# Mutating a minibinder against a Clostridium flavodoxin domain-containing protein

The target is a flavodoxin domain-containing protein from Clostridium, possibly just one domain of it: MEFKNRVLVYKSKYGSSKKYANWIKDELKCDIFEKDKISLKDLKRYDSIIYIGGVYSSSVKGFNSIIKNLDELKDKEIILIAVGSSLGNECEVNKIKEFNLKDNPKNIKLFYLRGGFDFENLKFFDKTAMKMLRNRLVNKDGVLTEEERFLLSCYEKPHDWTNKNNLKEILNYINRKSIKENNKIKIKC

The starting binder: MTEEEKEKLAEELLLDFIDSVNKNPEKVQKIFKRLKEYFSDEDIERFVDVATGILEDIKREKQ

The two are predicted to dock like this:
């Protein structure tokens, strides 16, 4: 019986993406690398790639290098984990999919995890984008939704919404495939 | 350049780009020249990603 060679790649030295990466590493026996410390040549040695990156304006940080080289990775399982500040409703997750997975590649499965929000520590262009969103909500005619009111309140102080339990769906997805493969082997035996 | 000055410049450049991208190629060229002067290549990649997302949102709202 052969185990899938799996690698976990994360982009961020500190923050929510690294926290989730370490929690997944504790649950799985796989190699782990920071994005800048693993090459495309090394990625090609694995059957399964879990990529975790922060989302800013729908873009998953550092994932461009994977998409640009997707033709060389089409035979691999790719699990993309977008870590963002919002609650991750269906509309928001669909925007992330459209931005990062424009051709809807069949070998990439996207999950969304909630990280944190610290408006004052956002850098440059991400901070401008969040300013524009805040202004749109403040100037909106009519009644804000509960989610919109909550988002506005989040600008006032730093927030950390990471939680190990948020990994349940992802780990169940990974584990279900592993159980399926083990059951196939047991049946043949 | 201070972090606050870079933040103000980032806002100026992003808003100018959104306003100019389909109308004024000379101003777009000037915006990228200034980006290269004050921001890293990684930050400029973020600029493009963020700007693209905003333009797509604007396009959807006008439909």
């Amino acid at each position: 019986m052969e185990f899938k060679n799996r690698v976990l790649v994360y982009k961020s030295k500190y923050g929510s993406s690294k926290k989730y990466a370490n929690w997944i590493k504790d649950e799985l026996k796989c190699d782990i690398f920071e994005k800048d410390k693993i090459s495309l040549k090394d990625l090609k040695r694995y059957d399964s790639i879990i990529y975790i990156g922060g989302v800013y304006s729908s873009s998953v940080k550092g994932f461009n290098s994977i998409i640009k080289n997707l033709d060389e990775l089409k035979d691999k399982e790719i699990i993309l984990i977008a870590v963002g500040s919002s609650l991750g409703n269906e509309c928001e997750v669909n925007k992330i999919k459209e931005f990062n997975l424009k051709d809807n590649p069949k070998n990439i499965k996207l999950f969304y995890l909630r990280g944190g929000f610290d408006f004052e520590n956002l850098k440059f262009f991400d901070k401008t984008a969040m300013k524009m969103l805040r202004n749109r909500l403040v100037n909106k005619d009519g009644v804000l939704t509960e989610e919109e009111r909550f988002l506005l309140s989040c600008y006032e102080k730093p927030h950390d919404w990471t939680n190990k339990n948020n990994l349940k769906e992802i780990l169940n997805y990974i584990n279900r495939k592993s159980i399926k493969e083990n059951n196939k082997i047991k049946i043949k035996c | 350049m201070t972090e606050e000055e870079k933040e103000k410049l980032a806002e100026e450049l992003l808003l100018d780009f959104i306003d100019s991208v389909n109308k004024n190629p000379e101003k777009v060229q000037k915006i990228f020249k200034r980006l290269k002067e004050y921001f890293s290549d990684e930050d400029i990649e973020r600029f493009v990603d963020v700007a693209t997302g905003i333009l797509e949102d604007i396009k959807r709202e006008k439909q």

Every structure and binding outcome here comes from computed models of the complex, not from measurement.

Step 1. L14Y + F47V + I54P + E56I replaces binder residues resting on the target's Thr128, Phe125 and Met132, respectively, plus a glutamate grazing its Phe99 and Lys102. Predicted binding is sharply reduced, and no reliable pose emerges. Proline inside helix 3 is one suspect among four mutations. The starting design remains the incumbent, the best so far.

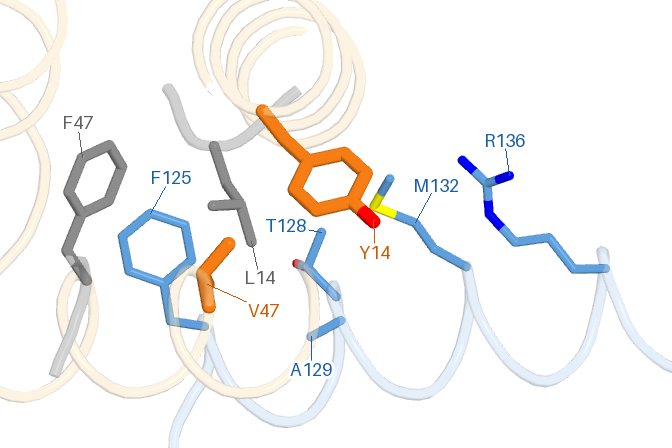
L14Y + F47V near target Phe125 and Thr128, with old side chains gray, new ones orange and target residues blue. Throughout, dashed lines are the polar contacts of just the one model drawn; the description keeps to bonds found in a majority of the models.

Step 2. In A10L + L15Y + D43V + F47I, the binder's original Ala10, Asp43 and Phe47 surround the target's Phe124 and Phe125, while Leu15 meets target Met132. Predicted binding is greatly reduced. The variant cannot be placed with confidence; perhaps the reshaped pocket no longer fits the two rings.

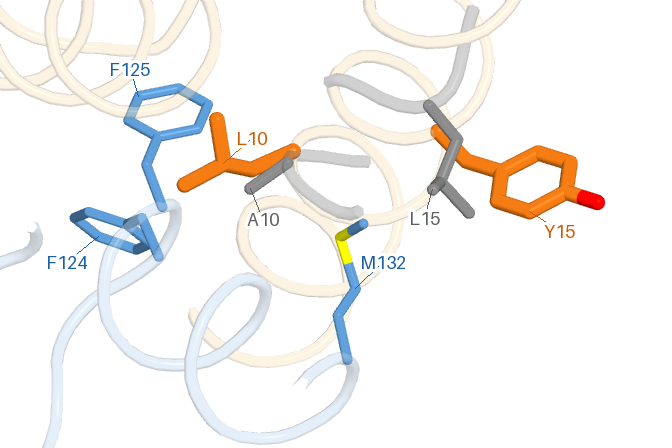
A10L + L15Y overlaid on the earlier pose, beside target Phe124, Phe125 and Met132.

Step 3. R46T replaces a binder arginine that hydrogen-bonds to the target's Ser59 and Tyr56 backbone and forms a salt bridge with its Asp126. Predicted binding is essentially unchanged, so the incumbent stays. Threonine bonds to target Lys13 and Lys61 instead, apparently trading one polar network for a comparable one.

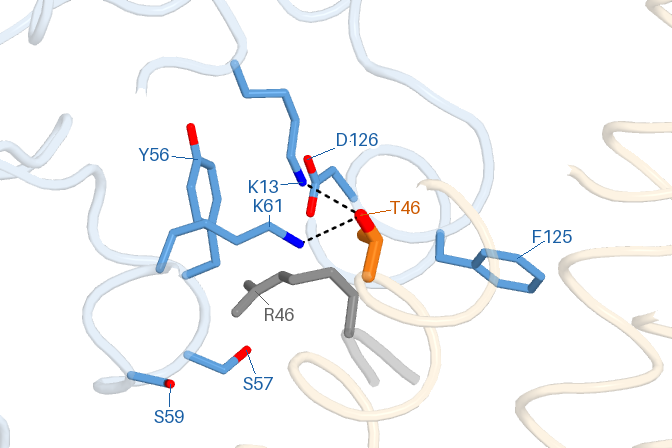
R46T among target Lys13, Tyr56, Ser59, Lys61 and Asp126.

Step 4. E11D + R34L shortens a glutamate that lies against target Thr128 and pairs with Lys131, and replaces an arginine with no lasting target contact. Predicted binding is improved, making this the incumbent. Binder Asp11 keeps the salt bridge and adds a hydrogen bond to Thr128, a plausible source of the gain. Binder Leu34 stays off the interface but could contribute through the fold.

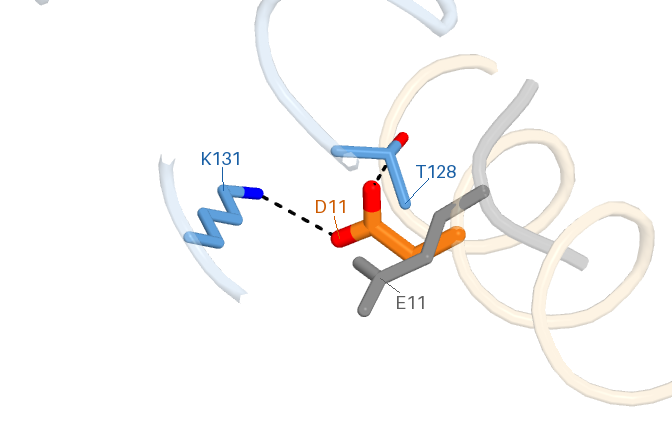
E11D beside target Thr128 and Lys131.

Step 5. F39Y + F47L alters two binder rings: Phe39, in a loop against target Phe124 and Phe125, and Phe47, also against Phe125. Predicted binding is strongly reduced, with no trustworthy pose. An added hydroxyl, a lost ring or both may spoil a snug nonpolar cluster.

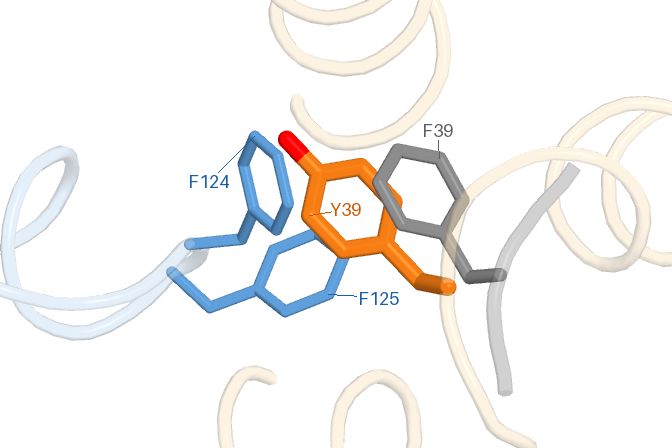
F39Y overlaid on the earlier pose, with target Phe124 and Phe125.

Step 6. K6R + E7R + D11P + D49T changes binder Lys6, on target Phe124; Glu7 and Asp11, which between them pair with target Lys127 and Lys131; and Asp49, bonded to target Ser59. Predicted binding is heavily reduced. No dependable pose results, but arginine facing lysines and proline within helix 1 are both likely liabilities.

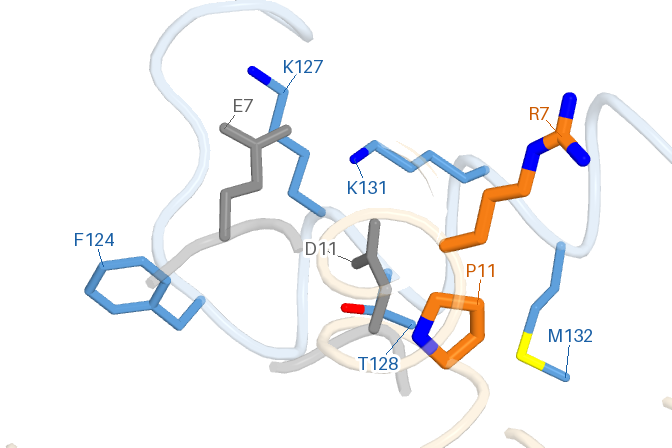
E7R + D11P overlaid on the earlier pose, near target Lys127, Thr128 and Lys131.

Step 7. E3I + E42K + D49P + I54L replaces two glutamates that graze target Phe124 and Lys61, the aspartate bonded to target Ser59, and the isoleucine on target Met132. The result is much reduced predicted binding and an uncertain placement. Proline lacks the backbone hydrogen that helices rely on and may disrupt helix 3, though its effect is not isolated.

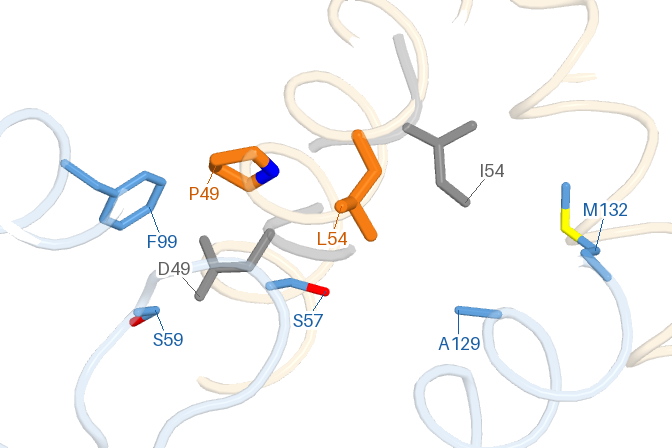
I54L + D49P overlaid on the earlier pose, near target Ser59, Phe99 and Met132.

Step 8. E7Q + R46F removes the binder charges that pair with target Lys127 and Lys131, and with Asp126, respectively. Predicted binding is about unchanged, and neither mutation is kept. Gln7 hydrogen-bonds to the target's Thr128 and Phe124 backbone, while Phe46 leans on its Tyr56 and Asp126. These contacts may offset the lost salt bridges.

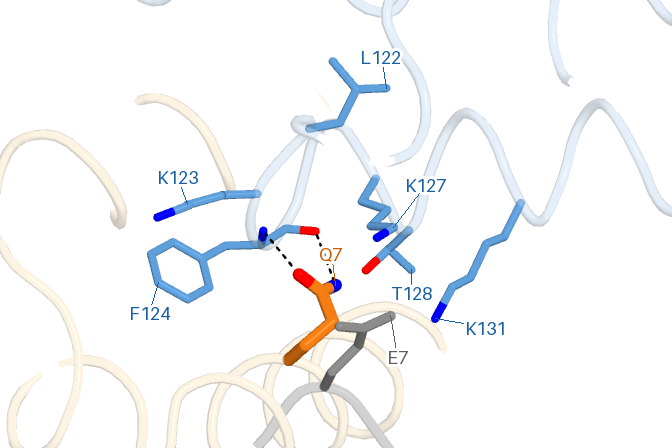
E7Q with target Phe124, Lys127, Thr128 and Lys131.

Step 9. F39Y + D43E + R46E + R60M changes binder Phe39 and Asp43, beside target Phe124 and Phe125; Arg46, paired with target Asp126; and Arg60, near target Lys95. Predicted binding is severely reduced, leaving no credible pose. Glu46 may repel Asp126, and F39Y is a suspect shared with step 5.

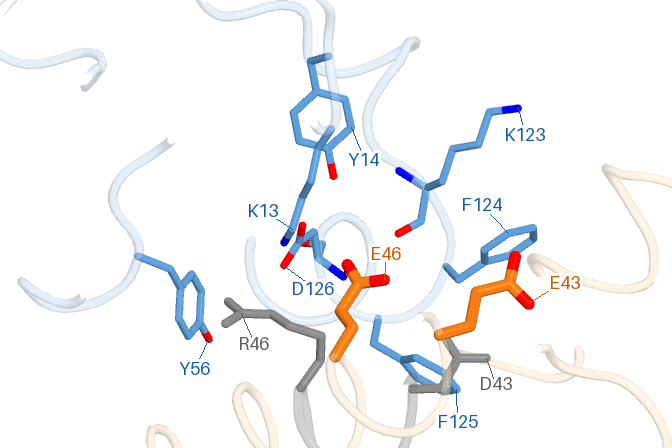
R46E + D43E near target Lys13, Phe124, Phe125 and Asp126.

Step 10. E3D + L35Y + F39K + F47K alters a glutamate brushing target Phe124 and three hydrophobic binder residues around target Phe125. Predicted binding is drastically reduced. The new contacts are uncertain, but burying two charged lysines against an aromatic patch is probably costly.

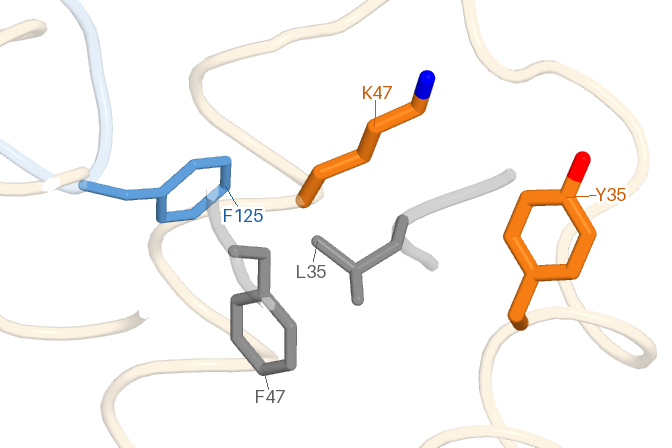
F47K + L35Y overlaid on the earlier pose, around target Phe125.

Step 11. D11L replaces the aspartate that bonds to target Thr128 and pairs with Lys131. With this mutation alone, predicted binding is greatly reduced and no convincing pose remains. Leucine can form neither interaction. Since both glutamate and aspartate serve here, the position seems to need a negative charge.

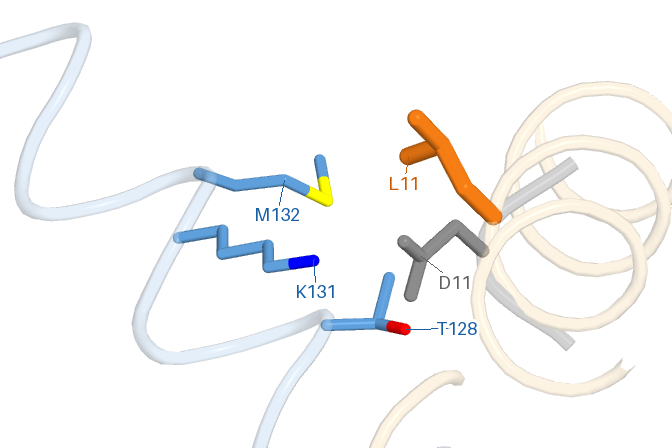
D11L beside target Thr128, Lys131 and Met132.

Step 12. G53F adds a ring in helix 3, where glycine makes no consistent target contact. Predicted binding is improved, and the variant becomes the incumbent. Phe53 settles against target Ser57 and Ser58, and binder Asp49 gains contact with target Phe99. The ring likely fills unused space, and replacing flexible glycine may also steady the helix.

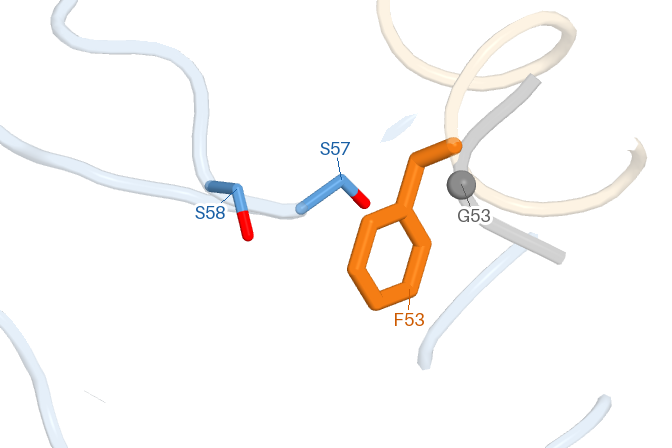
G53F beside target Ser57 and Ser58.

Step 13. E7A + S20N replaces the glutamate paired with target Lys127 and Lys131, plus a serine off the interface. Predicted binding is reduced. Ala7 only brushes target Phe124, and binder Asn20 finds no steady partner. Unlike glutamine in step 8, alanine offers no hydrogen bonds in place of the salt bridges, which may explain the loss.

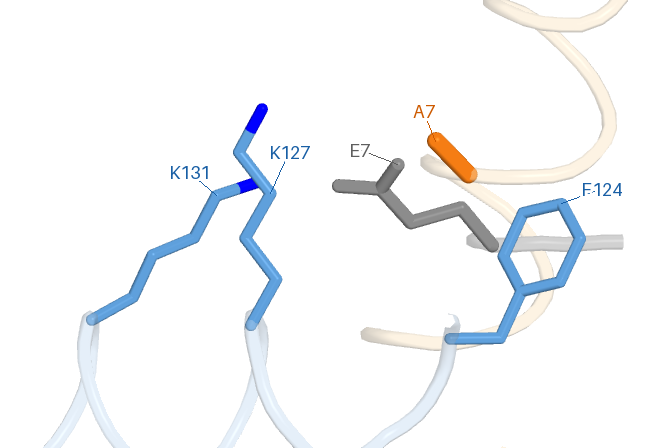
E7A with target Phe124, Lys127 and Lys131.

Step 14. L15Q + V50A changes a leucine on target Met132 and a valine on target Phe125 and Asp126. This leaves predicted binding roughly unchanged, and the incumbent stands. Gln15 still reaches Met132 and Ala50 still meets Phe125, suggesting some latitude at both binder positions.

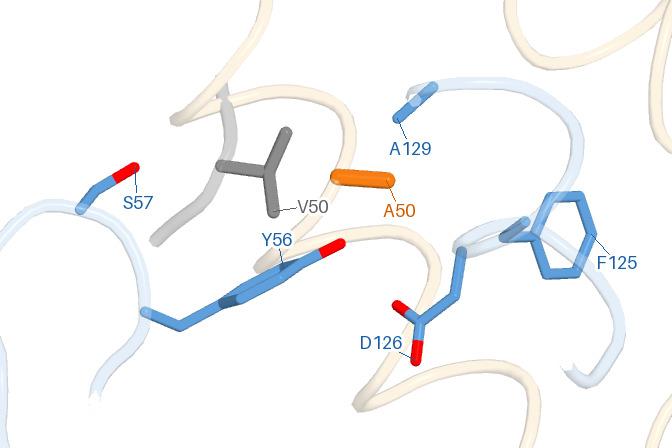
V50A near target Phe125, Asp126 and Ala129.

Step 15. R46T returns, now replacing an arginine that touches target Tyr56, Ser59, Lys61 and Asp126. Predicted binding is again effectively unchanged, and the mutation is set aside. Thr46 bonds to target Lys13 and contacts Phe125, but binder Asp49 loses its hold on target Ser59 and Phe99. Gains and losses appear to cancel.

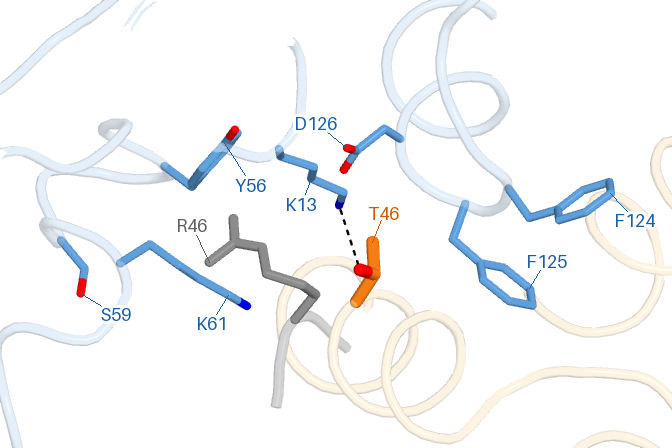
R46T among target Lys13, Tyr56, Phe125 and Asp126.

Step 16. L35V + R46T + V50A + I54M trims two binder residues on target Phe125 and the arginine paired with target Asp126, and swaps the isoleucine on target Met132. Predicted binding is improved, and all four mutations enter the incumbent. The pose shifts: binder Val35, Thr46, Ala50 and now Leu14 touch Phe125, while Met54 spans target Ala129 and Met132. Smaller side chains may let the helices reseat around the ring. R46T and V50A brought no gain earlier, and no single mutation can take the credit.

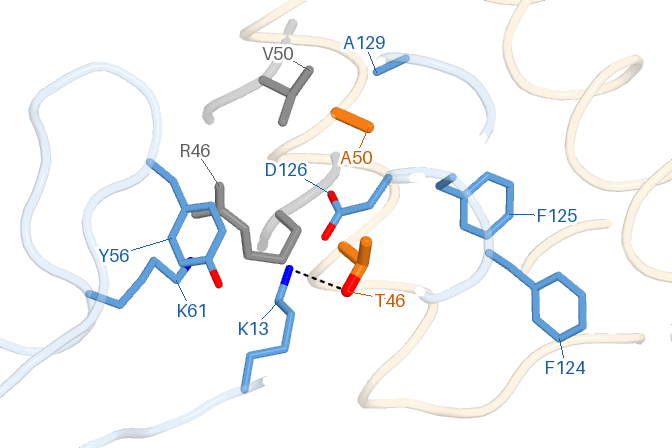
R46T + V50A with target Lys13, Phe125, Asp126 and Ala129.

Step 17. F39M replaces the binder loop's ring, which lies against target Phe124 and Phe125, with a flexible nonpolar chain. Predicted binding is sharply reduced, without a reliable pose. Hydrophobicity alone seems insufficient here; phenylalanine's flat, rigid shape probably matters too.

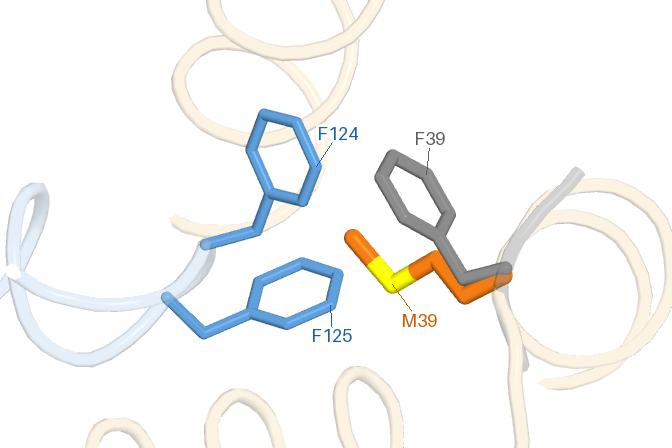
F39M overlaid on the earlier pose, beside target Phe124 and Phe125.

The best design comes from step 16 and carries E11D + R34L + L35V + R46T + V50A + G53F + I54M. Its interface is confidently modelled, and its predicted binding is greatly improved over the start.

The final sequence: MTEEEKEKLADELLLDFIDSVNKNPEKVQKIFKLVKEYFSDEDIETFVDAATFMLEDIKREKQ

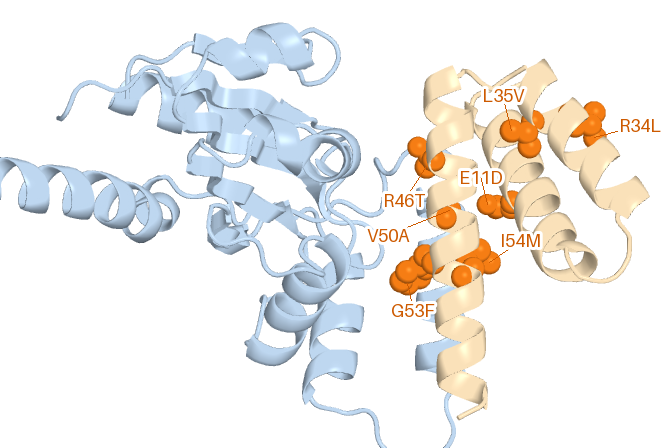
The final complex, with the target pale blue, the binder pale orange and side chains that differ from the start as orange spheres.

The predictions favor a close-fitting nonpolar pocket around the target's Phe124 and Phe125. The binder builds it from Phe39 and Phe47, supported by Ala10, Leu14 and compact residues at positions 35, 46 and 50. Farther along helix 3, larger hydrophobic side chains suit the surface: in the final pose, Phe53 lies on target Met130 and Leu133, and Met54 on target Ala129 and Met132.

Around that core, the models favor acidic binder residues facing the target's positive charges. The clearest case is Asp11, paired with target Lys131, while position 7 appears to want glutamate or another hydrogen-bonding residue. Binder Glu45 and Asp49 also pair with target Lys61, and Asp57 and Glu61 with target Arg136, though their individual worth is untested. The predictions argue most directly against leucine at position 11 and methionine at 39. On the weaker evidence of combined mutations, they also discourage prolines within helices, polar or charged replacements for the pocket's phenylalanines, and charge reversals at positions 7 and 46.